Antibody Fv edits against a bacterial dinitrogenase iron-molybdenum cofactor biosynthesis domain

Target sequence: MKIAVPVKEKSLTSEVDDRFARAAFIAIYDIENETVEFLENEAIQAHGAGPKMVEALSKKGTNILIAKSVGQNAFTAINQTGIKVYLAKDGTAEENIKSVIEGTATELKEPRPSSH

Starting Fv: VH: QVQLTESGPGLVAPSQSLSITCTVSGFSLTSASIHWVRQPPGKGLEWLVVIGSSGGTAYNSALKSRLSISKDNSKSQVFLKMNSLQTDDTAMYYCARYYFDDYWGQGTTLTVSS VL: DIELTQSPATLSVTPGDSVSLSCRASQSVFRQLHWYQQKSHESPRLLIKYATKLESGIPSRFSGSGSGTDFTLSINSVETEDFGMYFCQQLVESPFTFGGGTKLEIK

Here is the predicted structure of the unmutated complex.
Amino acid sequence: MKIAVPVKEKSLTSEVDDRFARAAFIAIYDIENETVEFLENEAIQAHGAGPKMVEALSKKGTNILIAKSVGQNAFTAINQTGIKVYLAKDGTAEENIKSVIEGTATELKEPRPSSH
Amino acid sequence: QVQLTESGPGLVAPSQSLSITCTVSGFSLTSASIHWVRQPPGKGLEWLVVIGSSGGTAYNSALKSRLSISKDNSKSQVFLKMNSLQTDDTAMYYCARYYFDDYWGQGTTLTVSS
Amino acid sequence: DIELTQSPATLSVTPGDSVSLSCRASQSVFRQLHWYQQKSHESPRLLIKYATKLESGIPSRFSGSGSGTDFTLSINSVETEDFGMYFCQQLVESPFTFGGGTKLEIK
Repeated sequence: MKIAVPVKEKSLTSEVDDRFARAAFIAIYDIENETVEFLENEAIQAHGAGPKMVEALSKKGTNILIAKSVGQNAFTAINQTGIKVYLAKDGTAEENIKSVIEGTATELKEPRPSSH
Repeated sequence: QVQLTESGPGLVAPSQSLSITCTVSGFSLTSASIHWVRQPPGKGLEWLVVIGSSGGTAYNSALKSRLSISKDNSKSQVFLKMNSLQTDDTAMYYCARYYFDDYWGQGTTLTVSS
Repeated sequence: DIELTQSPATLSVTPGDSVSLSCRASQSVFRQLHWYQQKSHESPRLLIKYATKLESGIPSRFSGSGSGTDFTLSINSVETEDFGMYFCQQLVESPFTFGGGTKLEIK
């Protein structure tokens, strides 16, 4: 089972990026193998941010996305792929991944626009 | 040497409340989640609740109205409370840490009887 | 909630037999499934994590297979210390439900 997290740097100790579709990197954590890979957004961003990012995550076999905010178009695309979305808390990607694994994260069942 | 130990009242009358404590040693409560699981005599395991490393919680929805969980990281203690006890709450109660490695307490028996 | 159905409820065998225990999930749990052994008057003990990974210190006669909704715990050449209860647990989402258990007993 794979968990995706938008991050500011290529590290699980990076802060979660506020922007799903425009984050510089996406960390993809494989729970069973305890491994991580990073997608660089620069190649994906050239073709439209939200739906193209969702396509890339689906192609990687992603099951879960952790994000601070998800716009309506991105959320619609995510749900069409069967990816579940969890609300990110302030902190690192590693801390947020741990909260999902522990079962204490909150599922996001509708779009959550940025608070500003 | 990781260790978890449950302590509780043993015998409680119906309609009263349960309070049981899980005391841990060999690790920090800030680095692991603690789960409560119960087992009625001769029956299977029922997951009750988790308190995460960062203090987040999730409850068995069937029992959520009667359960609460908290912890004191500095005392290495996790507290389970259950209200409005009935005789079918009679069980062995375990605290456990099992996502990274397998550690369970020995359990504490609760009997709910008049 | 994700329901786990274990079968058979009881399995009577002679030491030396090889056996398989079934766990079925009501929806996909991917490989997020653990197997536990519980002997009389003891706490559960983890045998297999993530459907197929043998836990450290567990004898190699134990193995797990499956993904999605169908899972199997296999014991090659059952020993007398293997008799007891076996439970599966899903780890995809809370409540982290257990199966009803399979009792492995001496014939």

H: and L: mark the antibody's heavy and light chains, each numbered sequentially rather than by an antibody scheme. Unprefixed residues are the target's. All structures and binding outcomes here are computed predictions, not measurements.

The site took in helical residues I31, E32, N33, K98, I101 and E102, strand residues E34, K84 and Y86, and loop residues M1, N63, G103 and T104. At the start, the heavy chain met K98, I101 and E102, while the light chain covered M1, I31, E32 and N63 and also reached K84, E102 and G103. Each variant was compared with the parent sequence, meaning the best design up to that point.

1. Judged against the parent sequence, H:S53->I with L:S94->Q gave far weaker predicted binding. H:S53, in CDR-H2, had hydrogen-bonded to E102 through its backbone and side chain. Isoleucine, which has no hydroxyl to offer a carboxylate, only grazed E102, and the bond from the H:S31 backbone to K98 went too. L:94 hardly met G103 either way, so the heavy-chain edit was the likelier cause.

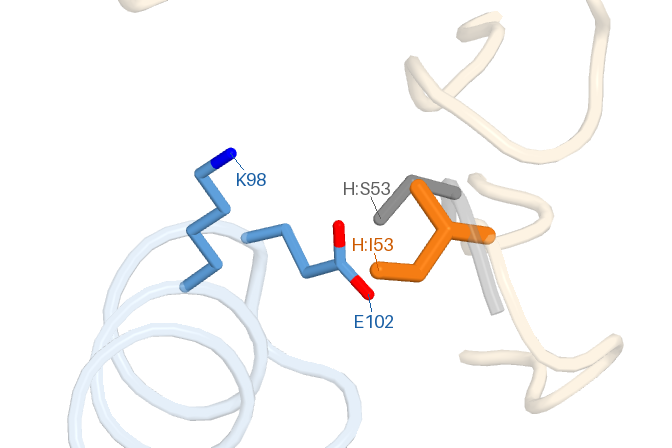
H:S53->I beside K98 and E102, with the old side chain gray, the new one orange and target residues blue. Only one of the repeated predictions is pictured each time, with dashes for its possible hydrogen bonds; only those that persist from model to model count as bonds in the text.

2. For H:S33->R with H:Y99->E, the computed result was weaker binding. The CDR-H1 arginine kept serine's contact with E102 and added hydrogen bonds to the backbone of I101 and E102. In CDR-H3, however, glutamate gave up tyrosine's packing on I101 and put a negative charge near E102. Repulsion and lost packing plausibly outweighed the new bonds.

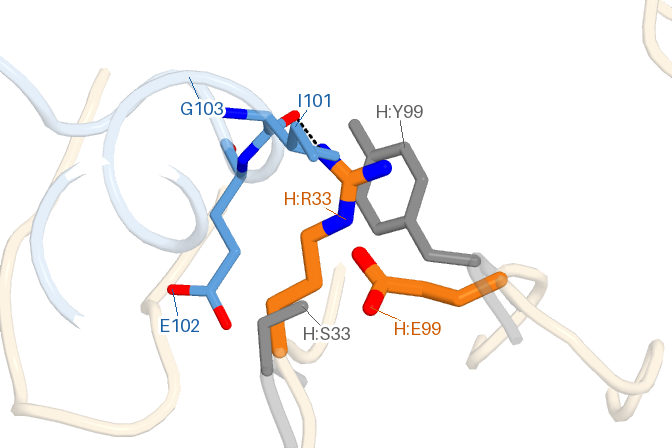
H:S33->R and H:Y99->E with I101, E102 and G103.

3. L:Q32->M with L:V92->A seemed to help predicted binding, and this variant became the parent sequence. The CDR-L1 glutamine had rested on M1 and hydrogen-bonded to E32. Methionine dropped that bond but lay against both M1 and I31, a reasonable match of a flexible nonpolar chain to a nonpolar patch. L:92 stayed marginal to M1, while H:F100 gained contact with E34 and L:S94 with G103. The two edits' shares could not be separated.

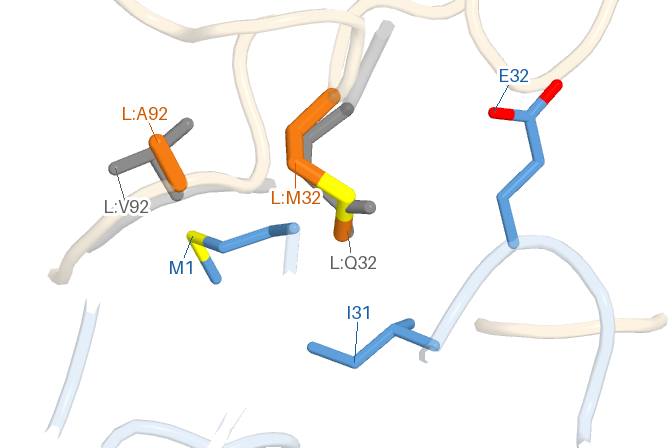
L:Q32->M and L:V92->A with M1, I31 and E32.

4. With H:S53->L and H:G56->N, engagement was predicted to be greatly impaired. Asparagine settled against T104, which glycine had only brushed. Leucine, like isoleucine earlier, lost the hydrogen bonds to E102, and H:S31 again let go of K98. The repeat suggested that serine helped anchor this edge of the interface.

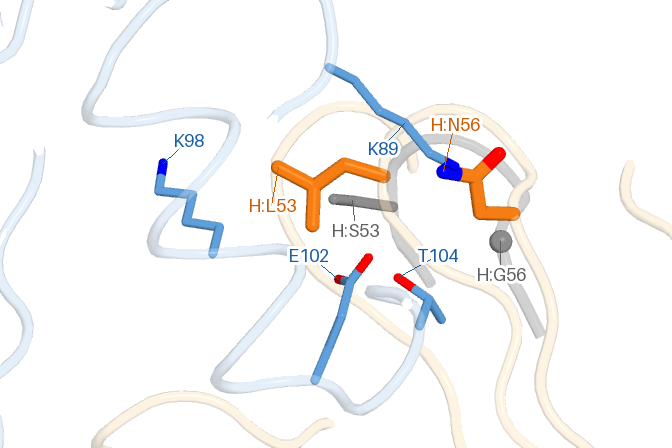
H:S53->L and H:G56->N with K89, K98, E102 and T104.

5. All told, the variant with H:V50->L and L:M32->Y was modelled as binding far more weakly. H:V50 had sat at the fringe of E102 and T104, and L:M32 against M1 and I31. Both replacements were larger, so crowding was possible, but the complex could not be placed reliably and there were no new contacts to interpret.

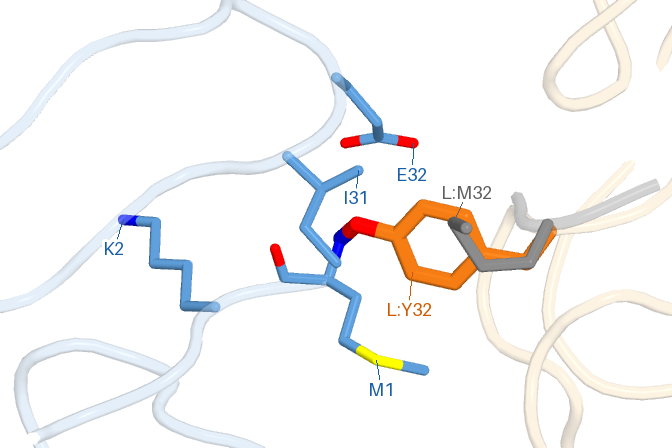
L:M32->Y with M1, K2, I31 and E32.

6. Relative to the parent sequence, H:S33->A with L:Y50->F improved predicted binding, and both edits were carried forward. Each removed a hydroxyl while preserving the packing: alanine on E102, and the CDR-L2 phenylalanine on I31 and E32. Neither hydroxyl had shown a hydrogen bond to the target, so removing them may have spared the cost of burying unpaired polar groups. The contacts alone did not explain the gain.

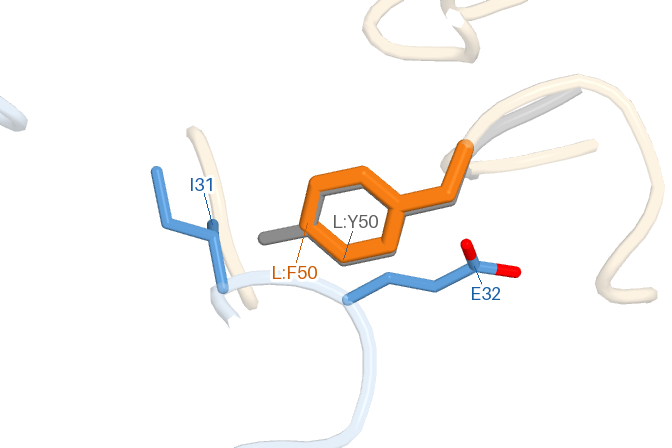
L:Y50->F with I31 and E32.

7. The computation for L:M32->W with L:F50->Q gave much weaker binding. Tryptophan still covered M1 and I31 and added packing and a hydrogen bond with E32. Glutamine, though, left I31 and scarcely reached E32. Also lost were contacts of H:Y99 with I31 and H:F100 with E34, and the L:K53 bond to the E32 backbone. The bulky indole, the missing phenyl ring or both may have unsettled this cluster.

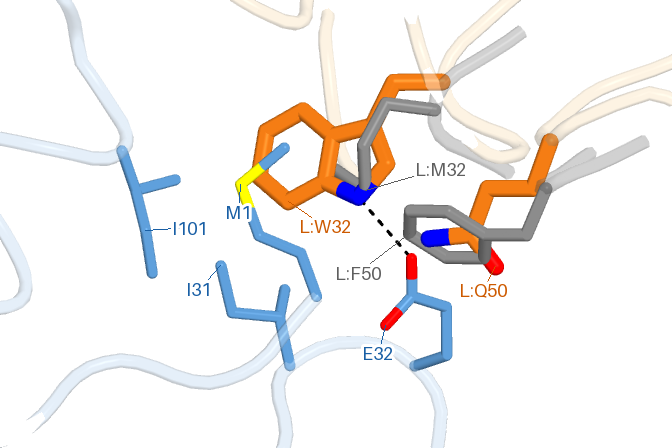
L:M32->W and L:F50->Q with M1, I31, E32 and I101.

8. H:S31->D with L:R31->K seemed to matter little for predicted binding, and the parent sequence stayed. H:31 held K98 through its backbone, which aspartate could do as well as serine. L:R31 had packed against E32 and formed a salt bridge with it, whereas lysine made only glancing contact. Either that bridge was worth little, or an acid near K98 offset its loss.

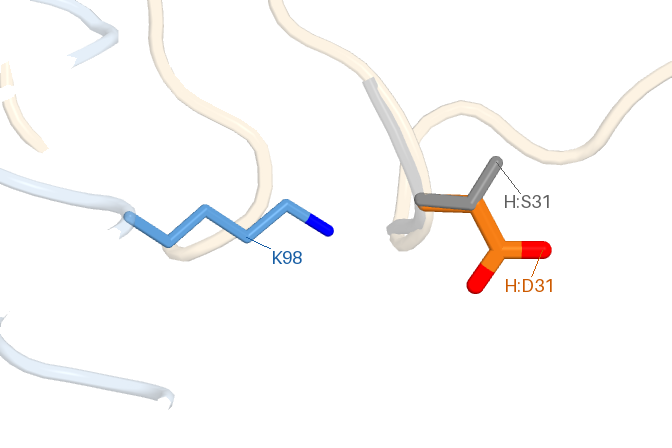
H:S31->D with K98.

9. On taking H:G52->L and H:Y99->I, the antibody was expected to engage far less well, and no trustworthy binding geometry emerged. H:G52 had lain just off E102 and T104, where a leucine might not fit. H:Y99 had spanned I31 and I101, which a shorter, branched side chain might not manage. Both explanations remained guesses.

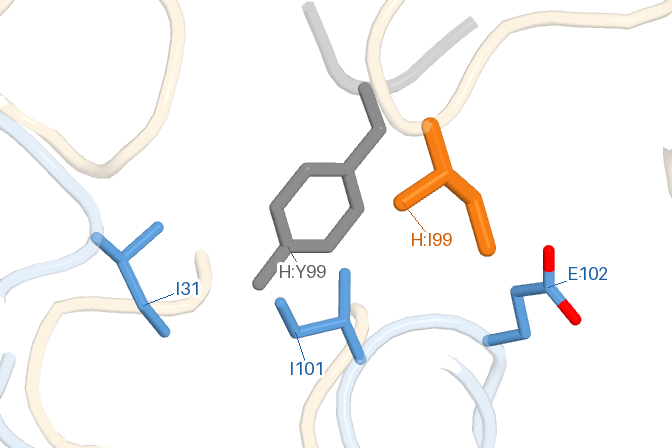
H:Y99->I with I31, I101 and E102.

10. Overall, the H:G56->Y and H:F100->Y variant bound more weakly in the model. H:Y56 reached K89 and T104, well beyond glycine's slight touch. H:Y100 kept phenylalanine's packing on I31, E34 and I101 and added a hydrogen bond to the I31 backbone. These gains did not account for the decline, though replacing glycine may have strained CDR-H2.

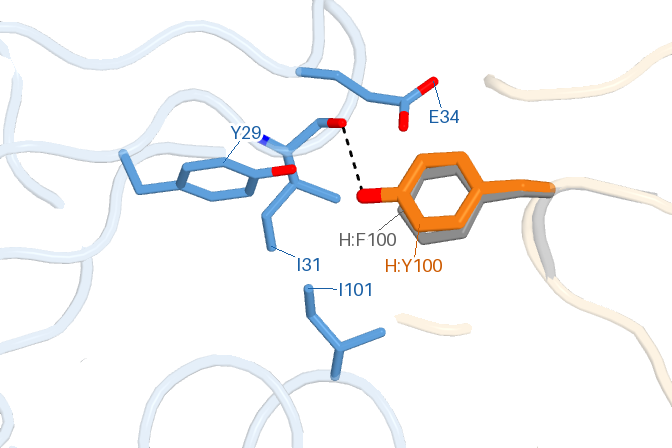
H:F100->Y with Y29, I31, E34 and I101.

11. Compared with the parent sequence, L:F30->A with L:F50->Y diminished predicted binding. Alanine was too short to reproduce the CDR-L1 ring's packing on M1 and N63, and H:Y99 lost I31. The restored L:Y50 met I31 and E32 as phenylalanine had. Losing the ring at L:30 was the more visible cost, but the returning hydroxyl could also have contributed.

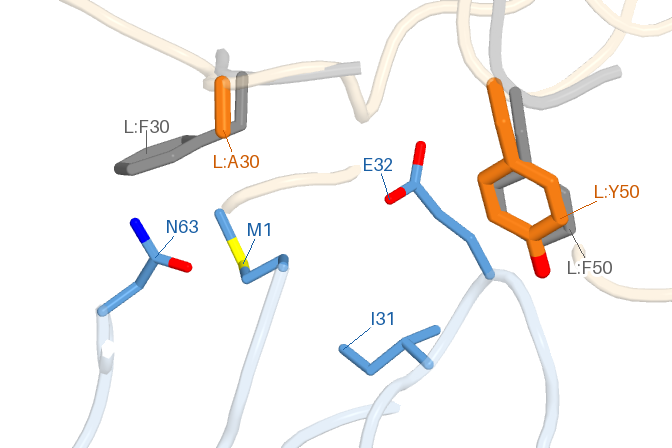
L:F50->Y and L:F30->A with M1, I31, E32 and N63.

12. Computed binding for H:V50->N with H:S53->Y was far weaker. Asparagine bonded to the E102 backbone, which valine had hardly approached. Tyrosine lay on K98 and E102 and bonded to the E95 backbone, but serine's hydrogen bonds to E102 were gone. As with isoleucine and leucine, a larger H:53 accompanied a large drop, suggesting that a hydroxyl had to sit close to the main chain to serve here.

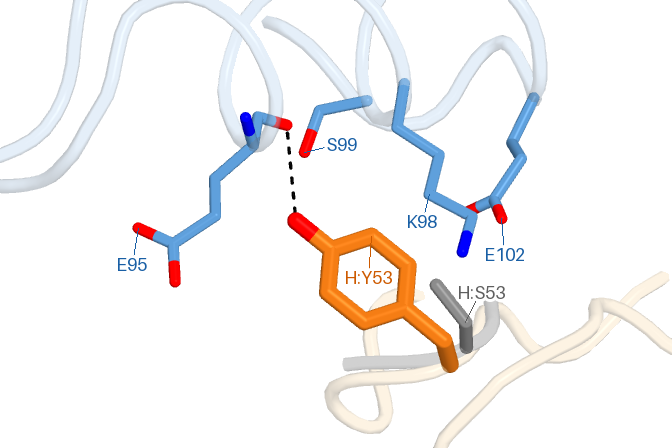
H:S53->Y with E95, K98, S99 and E102.

13. H:A33->H with L:F30->W appeared to hurt predicted binding badly. Histidine still contacted E102, and tryptophan extended the packing on M1 and N63 to I64. Meanwhile H:S31 lost its bond to K98 and H:Y99 lost I31. The extra bulk may have shifted the antibody on the site, which would fit the poor showing of the earlier H:R33 variant.

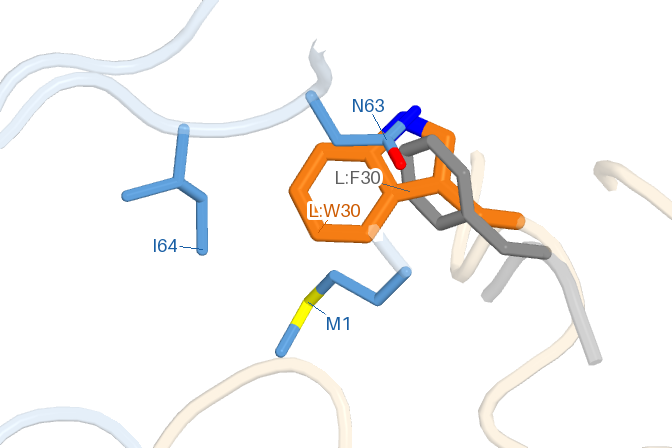
L:F30->W with M1, N63 and I64.

14. With L:K53->Q and L:F96->L in place, engagement was predicted to be severely impaired. The CDR-L2 lysine had hydrogen-bonded to the backbone of E32, which glutamine barely reached. In CDR-L3, leucine made no lasting target contact where the ring had covered E102 and G103. H:Y99 also lost I31, and L:S94 its packing on G103. Both replacements probably lacked the reach of the originals.

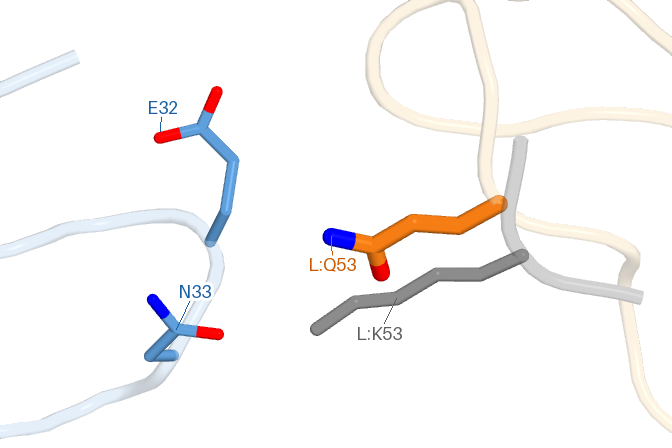
L:K53->Q with E32 and N33.

15. On balance, the H:F100->P and L:F30->Y variant was predicted to bind about the same, so it was not adopted. Tyrosine preserved the packing on M1 and N63. Proline gave up the contacts with I31, E34 and I101, and H:Y99 lost I31. The contacts did not explain why so much lost packing cost so little; H:F100 may have been dispensable, or L:Y30 may have compensated.

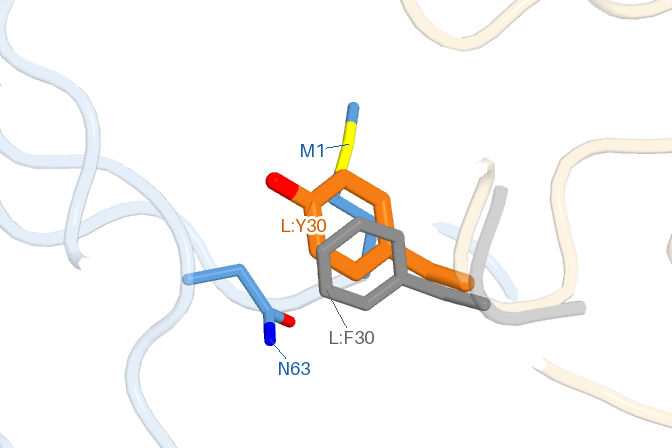
L:F30->Y with M1 and N63.

The best design was variant 6, carrying H:S33->A, L:Q32->M, L:V92->A and L:Y50->F. Its predicted binding was far better than the starting Fv's, and its interface was modelled with confidence.

Final Fv: VH: QVQLTESGPGLVAPSQSLSITCTVSGFSLTSAAIHWVRQPPGKGLEWLVVIGSSGGTAYNSALKSRLSISKDNSKSQVFLKMNSLQTDDTAMYYCARYYFDDYWGQGTTLTVSS VL: DIELTQSPATLSVTPGDSVSLSCRASQSVFRMLHWYQQKSHESPRLLIKFATKLESGIPSRFSGSGSGTDFTLSINSVETEDFGMYFCQQLAESPFTFGGGTKLEIK

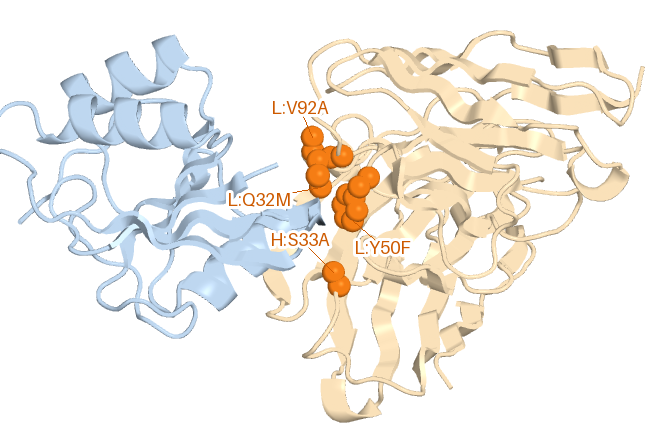
The whole final complex, with the target pale blue, the antibody pale orange and side chains that differ from the start as orange spheres.

Because the edits came in pairs, preferences at single positions are inferences. Around E102, the predictions favor small side chains: serine at H:53 for hydrogen bonding, alanine at H:33, and the original H:V50, H:G52 and H:G56. Across M1, I31, N63 and I101 they favor moderately sized hydrophobic or aromatic residues: methionine at L:32, phenylalanine at L:50, phenylalanine or perhaps tyrosine at L:30, and tyrosine at H:99. They also favor keeping the L:F96 ring over E102 and G103, and L:K53 within reach of the E32 backbone. The L:E93 salt bridge to K84 was present in the final design but untested, while H:31, L:31 and H:100 looked more tolerant.

The predictions argue against bulk at H:33, H:53 or L:32, an acid at H:99 beside E102, and trading away the rings at L:30, L:50 or L:96. Extra hydrogen bonds often came with worse outcomes, so they favor a close fit that preserves the existing anchors over simply adding contacts.